# Substitutions in a nanobody directed at a DUF3253 domain protein

Target, a DUF3253 domain-containing protein from Flavobacteriales: MSEIIRNAHLKFAKDRGFEKTFCPSEVARELFPDIWREKMDEVRNVAQELINENLIEVSQKGEIKNQNISKLIGPIRLRLKKPL

Starting binder, a 124-residue nanobody (VHH): EVQLVESGGGLVQPGGSLRLSCAASGFTFSDYVMSWVRQAPGKGLEWVAVIGASGVFTDYVDSVKGRFTISRDNAKKSLYLQMNSLRAEDTAVYYCARVPYVGSSLSSFGIDVRGQGTLVTVSS

Folding the sequences together gives this model.
């Protein structure tokens, strides 16, 4: 399960590059279109794993956030993180 | 009525290419993960490729990675499989399939509707 969700995040991130963002719901809708709301917690958890690995970063209202996604209130955006 | 109609199969030599198409009707195509599956003579059904609802996520069985490309056009309600570098072992009836859920692994997603299939024969 998490391998598929992980790979979908990375695909969206790579397609958008370093300057454009995507949201976790795009991943959920891609893989689980009928039940995407029920999958949002799992999808956000996988996004946090990728943030911990320095592969993607999270922002709200244009600001990069260092808090765990579970502590952020409201819509978030994800983006590919530049190496190094 | 939900319908999936495959086309584009035929006889081709090893190393050749074919492009399969699937026309969908009777449902909101863009709301579904889609797949190509195949059945070789005397064998069971094998998944070949899967594509997410918007076409961003794709995955393939290892034996076709690098040779086959799944794609979709949601505006045309169509699913495609580009098959390159075809081999004799790719000979099968190919089915367009609707996926109502993606399971915990790639080999466990379900299929609720499939078409009648299109025959691909790879032979010298």
């Amino acid at each position: 399960m998490s391998e598929i969700i992980r790979n979908a995040h990375l695909k969206f991130a790579k397609d958008r590059g370093f300057e454009k963002t995507f949201c976790p719901s795009e991943v959920a809708r891609e893989l689980f279109p009928d039940i995407w709301r029920e999958k949002m917690d799992e999808v956000r958890n996988v996004a946090q794993e990728l943030i911990n690995e320095n592969l993607i970063e999270v922002s709200q209202k244009g600001e990069i956030k260092n808090q765990n996604i579970s502590k952020l209130i409201g819509p978030i955006r994800l983006r590919l993180k530049k190496p190094l | 009525e939900v319908q999936l109609v495959e086309s584009g199969g035929g006889l081709v030599q090893p190393g050749g290419s074919l492009r399969l198409s699937c026309a969908a009707s009777g449902f909101t195509f863009s709301d579904y993960v889609m797949s190509w599956v195949r059945q070789a003579p005397g064998k069971g059904l094998e998944w070949v490729a899967v594509i997410g609802a918007s076409g961003v996520f794709t995955d393939y069985v290892d034996s076709v990675k690098g040779r086959f490309t799944i794609s979709r056009d949601n505006a045309k309600k169509s699913l495609y499989l580009q098959m390159n570098s075809l081999r004799a072992e790719d000979t099968a009836v190919y089915y367009c399939a609707r996926v109502p859920y993606v399971g915990s692994s790639l080999s466990s997603f379900g299929i609720d509707v499939r078409g009648q299939g299109t025959l691909v024969t790879v032979s010298s």

The site comprises the target's helical residues E3, I4, N7, A8, K11, F12, D15, E30, L31 and K39, with loop residues M1 and F32 to I35. The starting binder meets it through V33 in CDR1, A53 to F57 in CDR2 and L106 in CDR3. Numbering is sequential along each chain and follows no antibody scheme.

All structures and binding effects here are computed, not measured. Each design is built on the best one so far, called the reference, and compared with it.

## D31→N

After D31→N, the binder is predicted to hold the target more tightly than the starting design does. In CDR1, D31 only grazes target P33, whereas N31 rests against target D34. The pose shifts: binder Y101 and D59 gain hydrogen bonds to target D34 and N7 respectively, F57 replaces V56 against target K11, and A53 loses its packing with target E30. Removing a negative charge near D34 plausibly eases repulsion. This design becomes the reference.

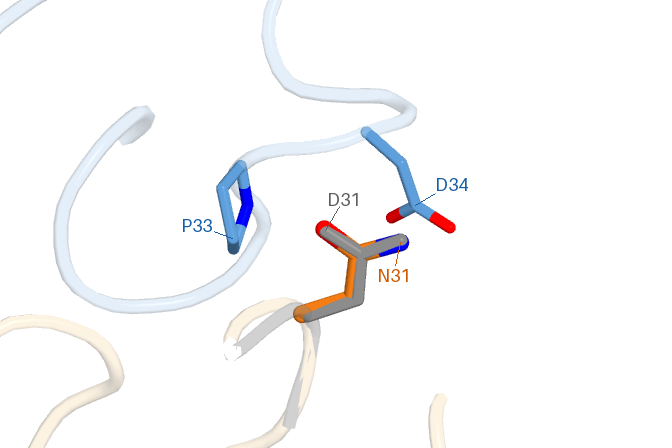
D31→N near target P33 and D34, with the old binder laid onto the new pose, the old side chain gray, the new one orange and target residues blue. Here and below, any dashes link polar atoms that lie close in one sampled model; only those that persist from model to model count as bonds in the text.

## F109→L/I111→M

The F109→L/I111→M variant does essentially nothing to predicted binding. Neither original CDR3 residue touches the target consistently. In a shifted pose, L109 reaches target I4, M111 makes no lasting contact, and binder L106 leaves target F32. The gain and loss may cancel, and the reference is unchanged.

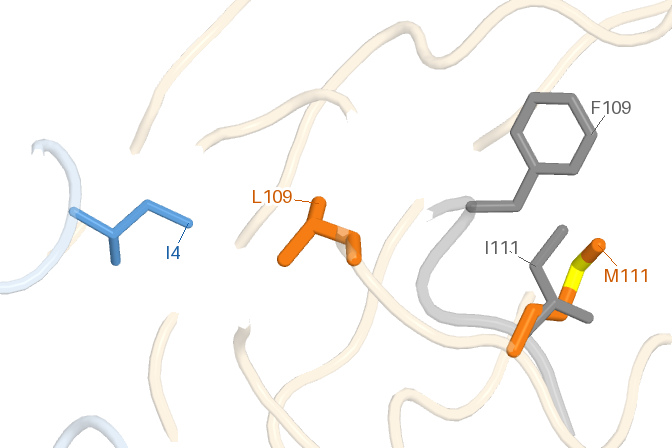
F109→L/I111→M and target I4, with the old binder laid onto the new pose.

## V56→Y/F57→Y

The V56→Y/F57→Y variant gains a great deal of predicted affinity. In CDR2, V56 lies against target F12; the longer Y56 also lies along target K11 and hydrogen-bonds to D15. Y57 keeps the contacts of F57 with target I4, N7, A8, K11 and E30, but not L31. Both positions retain backbone hydrogen bonds to target E30.

As the pose shifts, binder N31 gains a hydrogen bond to target D34, S54 and G55 lose their backbone bonds to target E30, and L106 leaves target F32. Tyrosine seems suited to position 56, offering a ring to the lysine's aliphatic stem and a hydroxyl to the aspartate, although this design alone cannot separate the substitutions. Both enter the reference.

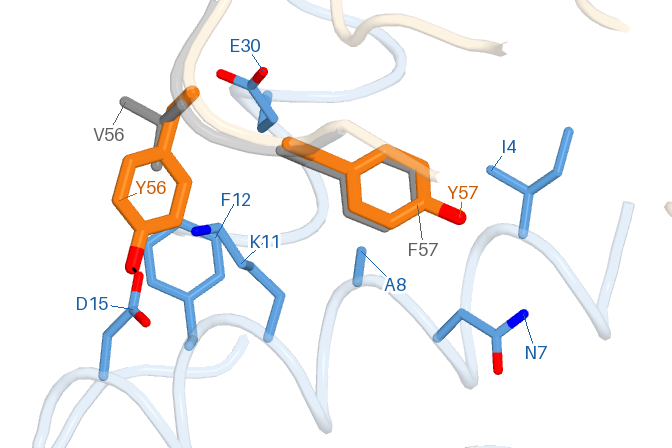
V56→Y/F57→Y with target I4, N7, A8, K11, F12, D15 and E30.

## Y57→F

Variant Y57→F, modelled against the target, shows no appreciable change in affinity. F57 covers the same target residues as Y57 and keeps the backbone bond to E30, so the hydroxyl appears dispensable. This also points to V56→Y as the source of the preceding gain. The reference retains Y57.

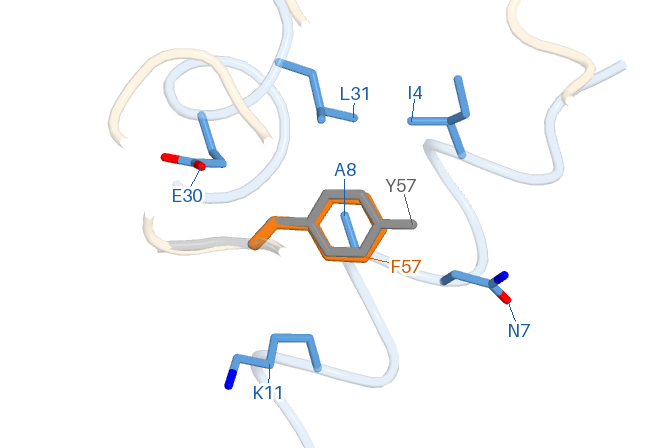
Y57→F with target I4, N7, A8, K11, E30 and L31.

## G52→Y/Y57→F

Carrying G52→Y/Y57→F, the nanobody is expected to be a far weaker binder than the reference. In the reference, G52 of CDR2 just brushes target E30 and Y57 covers the patch around target A8; the variant has no reliable pose from which to read contacts. Because Y57→F alone is neutral, G52→Y is the likely cause, perhaps because a ring cannot fit where glycine sits. Neither is kept.

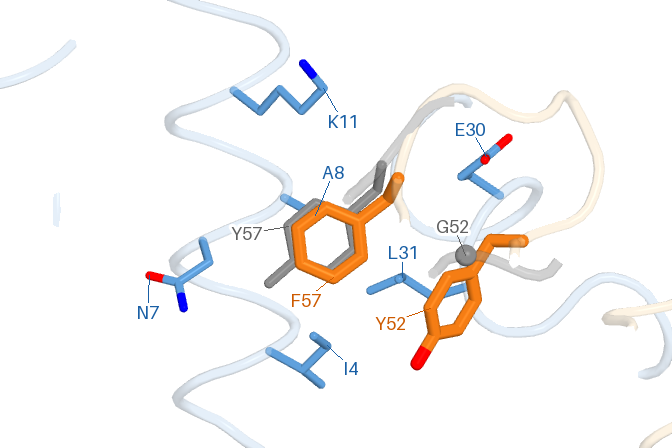
G52→Y/Y57→F with target I4, N7, A8, K11, E30 and L31.

## S105→H

After S105→H, the binder is predicted to hold the target about as tightly as the reference does. S105 in CDR3 only skims target M1, and H105 finds no steady partner, suggesting a peripheral position. S105 stays.

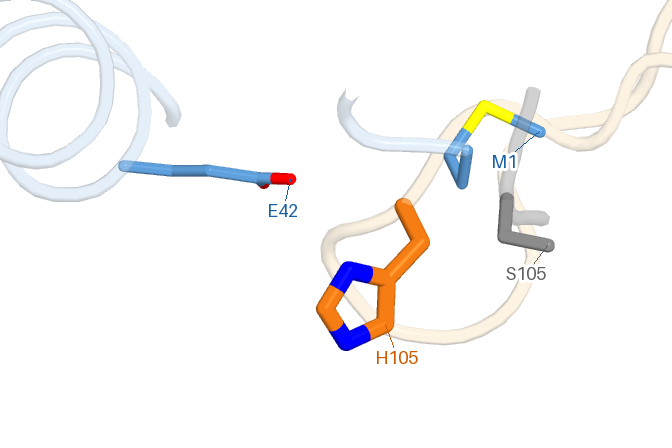
S105→H with target M1 and E42, the old binder laid onto the new pose.

## Y56→V

The Y56→V variant greatly reduces predicted binding. Valine keeps the contact with target F12 and the backbone bond to E30, but loses K11 and D15. Binder N31 also loses its hydrogen bond to target D34. Binder S54 and G55 regain backbone bonds to target E30, and Y57 meets target L31, evidently without compensating. The reversal supports the importance of Y56, which is retained.

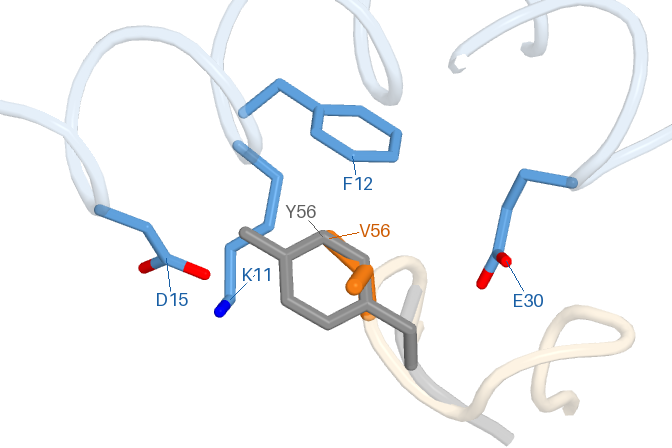
Y56→V with target K11, F12, D15 and E30.

## L106→N

The L106→N variant keeps its predicted affinity. L106 in CDR3 makes only glancing contact with target E3, and N106 makes none that persists. The leucine apparently buries little here, so a polar replacement costs little. The reference is unchanged.

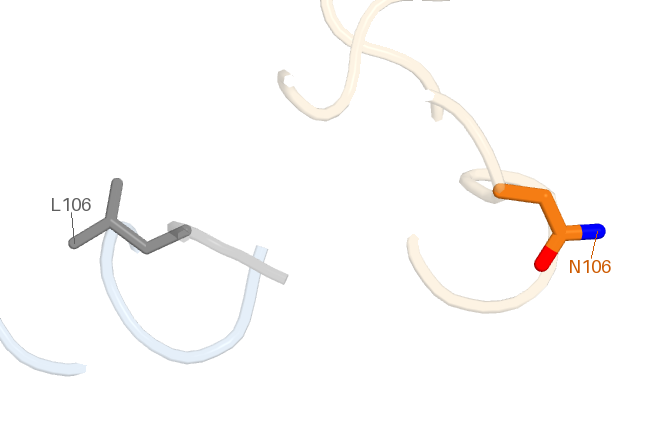
L106→N, with the old binder laid onto the new pose and no target residue close enough to draw.

## G52→N/S105→D

Variant G52→N/S105→D shows a large loss in computed affinity. G52 and S105 lightly touch target E30 and M1 respectively, but the variant cannot be placed with confidence. Crowding at position 52 would fit the earlier design carrying tyrosine there. However, neither substitution is tested alone, and the new charge at 105 may contribute. Both are discarded.

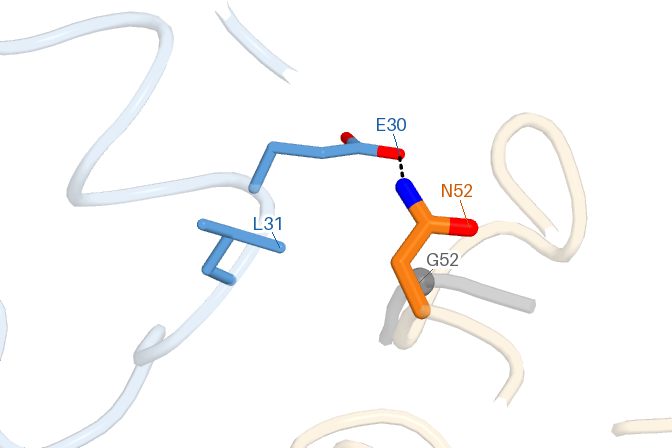
G52→N with target E30 and L31.

## N31→F

Carrying N31→F, the binder is expected to bind much as the reference does. F31 still rests against target D34 but lacks the hydrogen bond made by N31. That bond therefore seems inessential, and the benefit of replacing D31 may lie in losing the charge or gaining the packing. N31 stays.

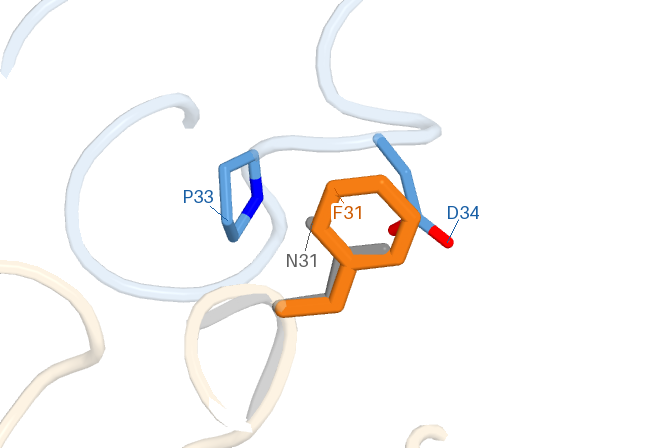
N31→F with target P33 and D34.

## A53→K

After A53→K, the binder is predicted to hold the target far more loosely than the reference does. A53 in CDR2 nestles against target P33 and forms a backbone-to-backbone hydrogen bond with target E30. No dependable pose emerges with lysine, whose long, charged side chain probably cannot be accommodated where the main chains approach so closely. A53 is retained.

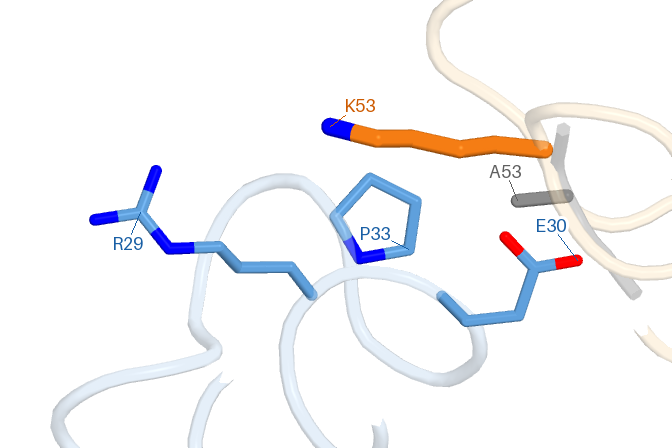
A53→K with target R29, E30 and P33.

## Y57→T

The Y57→T variant sharply reduces predicted binding. T57 still touches target I4, N7 and A8, keeps the backbone bond to E30 and adds a further hydrogen bond to it, but no longer packs against K11 or E30. In the shifted pose, the main-chain pairing with target E30 passes from binder A53 to S54, V33 moves from target L31 to F32, and V50 meets target I4. Since phenylalanine serves as well as tyrosine, the missing feature is probably the broad ring. Y57 stays.

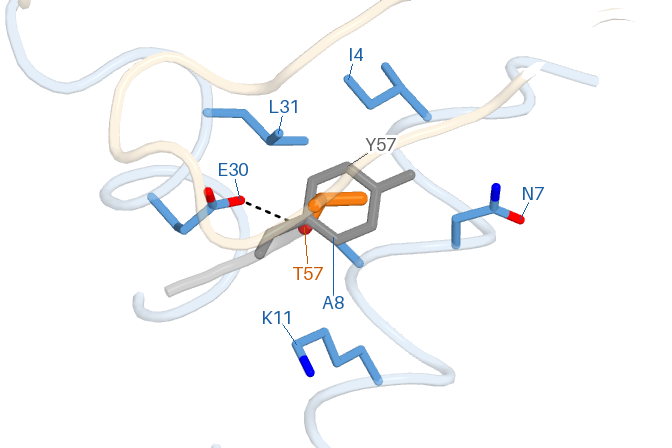
Y57→T with target I4, N7, A8, K11, E30 and L31.

## D59→Y/L106→S

The D59→Y/L106→S variant loses predicted affinity. In CDR2, Y59 packs against target N7, which D59 only grazes, while S106 gives up the leucine's faint contact with target E3. These contacts do not explain the loss. The tolerance of L106→N casts suspicion on D59→Y but does not isolate it. Neither is kept.

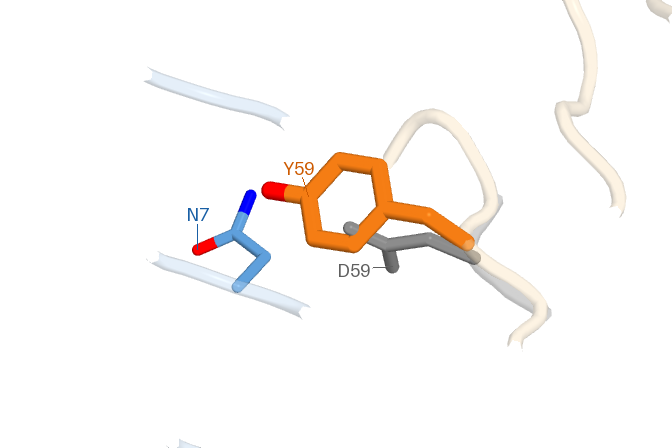
D59→Y with target N7.

## Y57→S/V102→L

Variant Y57→S/V102→L, modelled against the target, shows a large loss in affinity. In the reference, Y57 spans target I4, N7, A8, K11 and E30, while V102 in CDR3 scarcely reaches target K39. The variant's pose is too uncertain to interpret. Loss of the ring would agree with Y57→T, although an effect of L102 cannot be excluded. The reference stands.

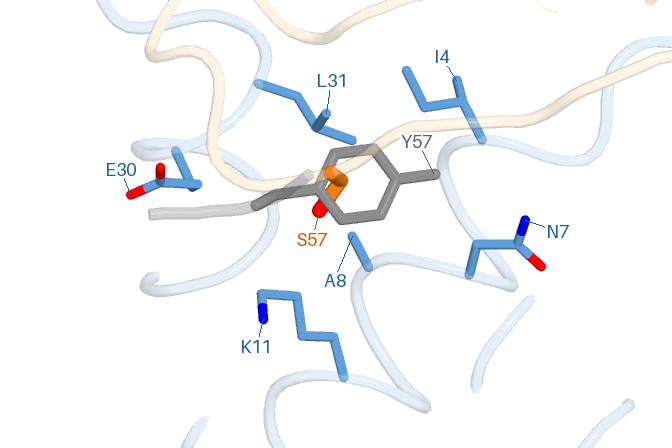
Y57→S with target I4, N7, A8, K11, E30 and L31.

## Y56→I

Carrying Y56→I, the nanobody is expected to be a much weaker binder than the reference. Like valine, isoleucine keeps target F12 and the backbone bond to E30 but loses K11 and D15, while binder S54 and G55 regain backbone bonds to target E30. A slightly larger branched aliphatic group apparently cannot replace tyrosine's reach and polar tip. Y56 stays.

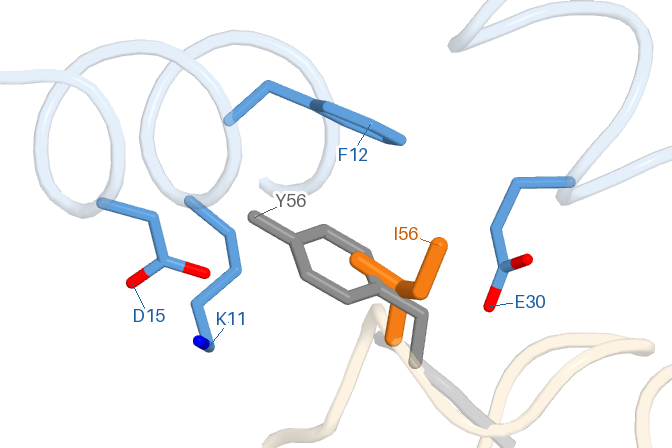
Y56→I with target K11, F12, D15 and E30.

## S30→R

After S30→R, the binder's predicted hold on the target is about as tight as the reference's. Serine and arginine alike only brush target P33 from this CDR1 position, and the added charge finds no acidic partner. S30 stays.

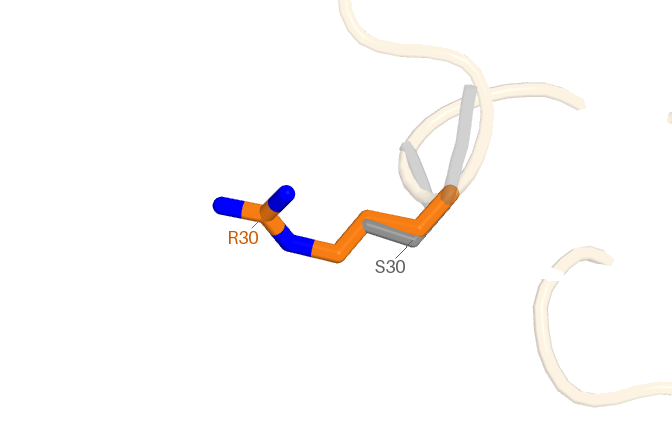
S30→R, with no target residue close enough to draw.

## N31→D/Y56→I

The N31→D/Y56→I variant reduces predicted binding. D31 loses target D34 and merely grazes P33. I56 here lies against target K11, F12 and D15, but forms no hydrogen bond to D15. Binder Y101 loses its bond to target D34 and its packing with I35, Y57 trades target K11 for L31, and S54 and G55 regain backbone bonds to target E30.

The loss is milder than with Y56→I alone, so the substitutions do not appear additive. The broader packing of I56 may soften it, but the contacts do not settle this. Neither is kept.

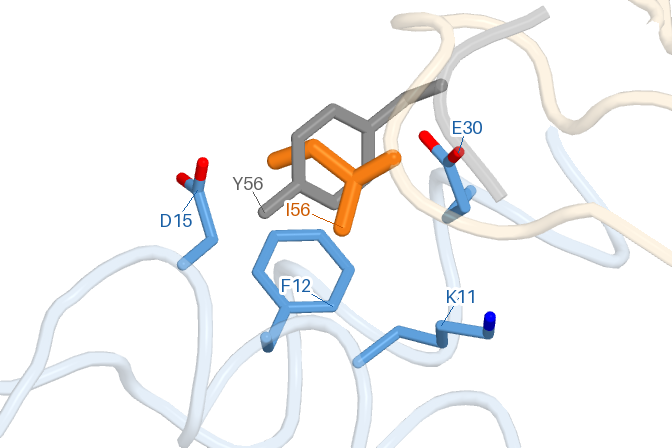
Y56→I with target K11, F12, D15 and E30.

## D31→N/V56→Y/F57→Y

The best design overall carries D31→N/V56→Y/F57→Y. It is predicted to bind far better than the starting nanobody, and its interface is modelled with confidence.

Final sequence: EVQLVESGGGLVQPGGSLRLSCAASGFTFSNYVMSWVRQAPGKGLEWVAVIGASGYYTDYVDSVKGRFTISRDNAKKSLYLQMNSLRAEDTAVYYCARVPYVGSSLSSFGIDVRGQGTLVTVSS

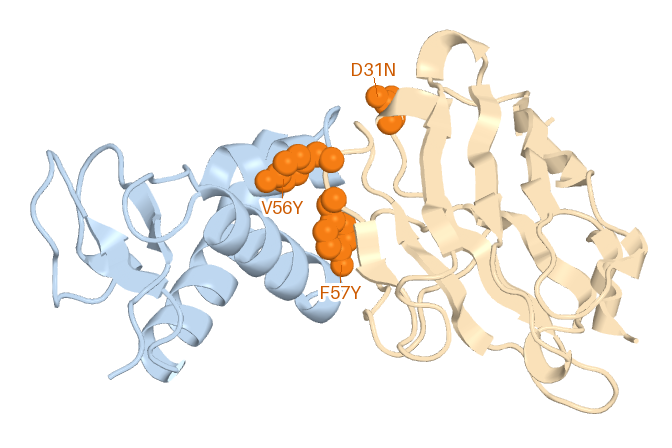
The whole final complex, with the target pale blue, the binder pale orange and the side chains from D31→N/V56→Y/F57→Y as orange spheres.

The predictions favor an interface carried by CDR2, with binder A53, S54, Y56 and Y57 hydrogen-bonded to target E30. Of the residues tried at position 56, they prefer tyrosine, which lies on target K11 and F12 and bonds to D15. At 57 they favor an aromatic ring, tyrosine or phenylalanine, across target I4, N7, A8, K11 and E30. At 31 they favor an uncharged residue, asparagine or phenylalanine, beside target D34. Binder V33 on target L31, and Y101 on target F32, I35, D34 and K39, complete the modelled interface, although neither is varied here.

The predictions argue against valine or isoleucine at 56, small polar residues at 57 and a long, charged side chain at 53, and they suggest keeping glycine at 52. Binder positions 30, 105, 106, 109 and 111 each tolerate a substitution, but show no predicted gain from it.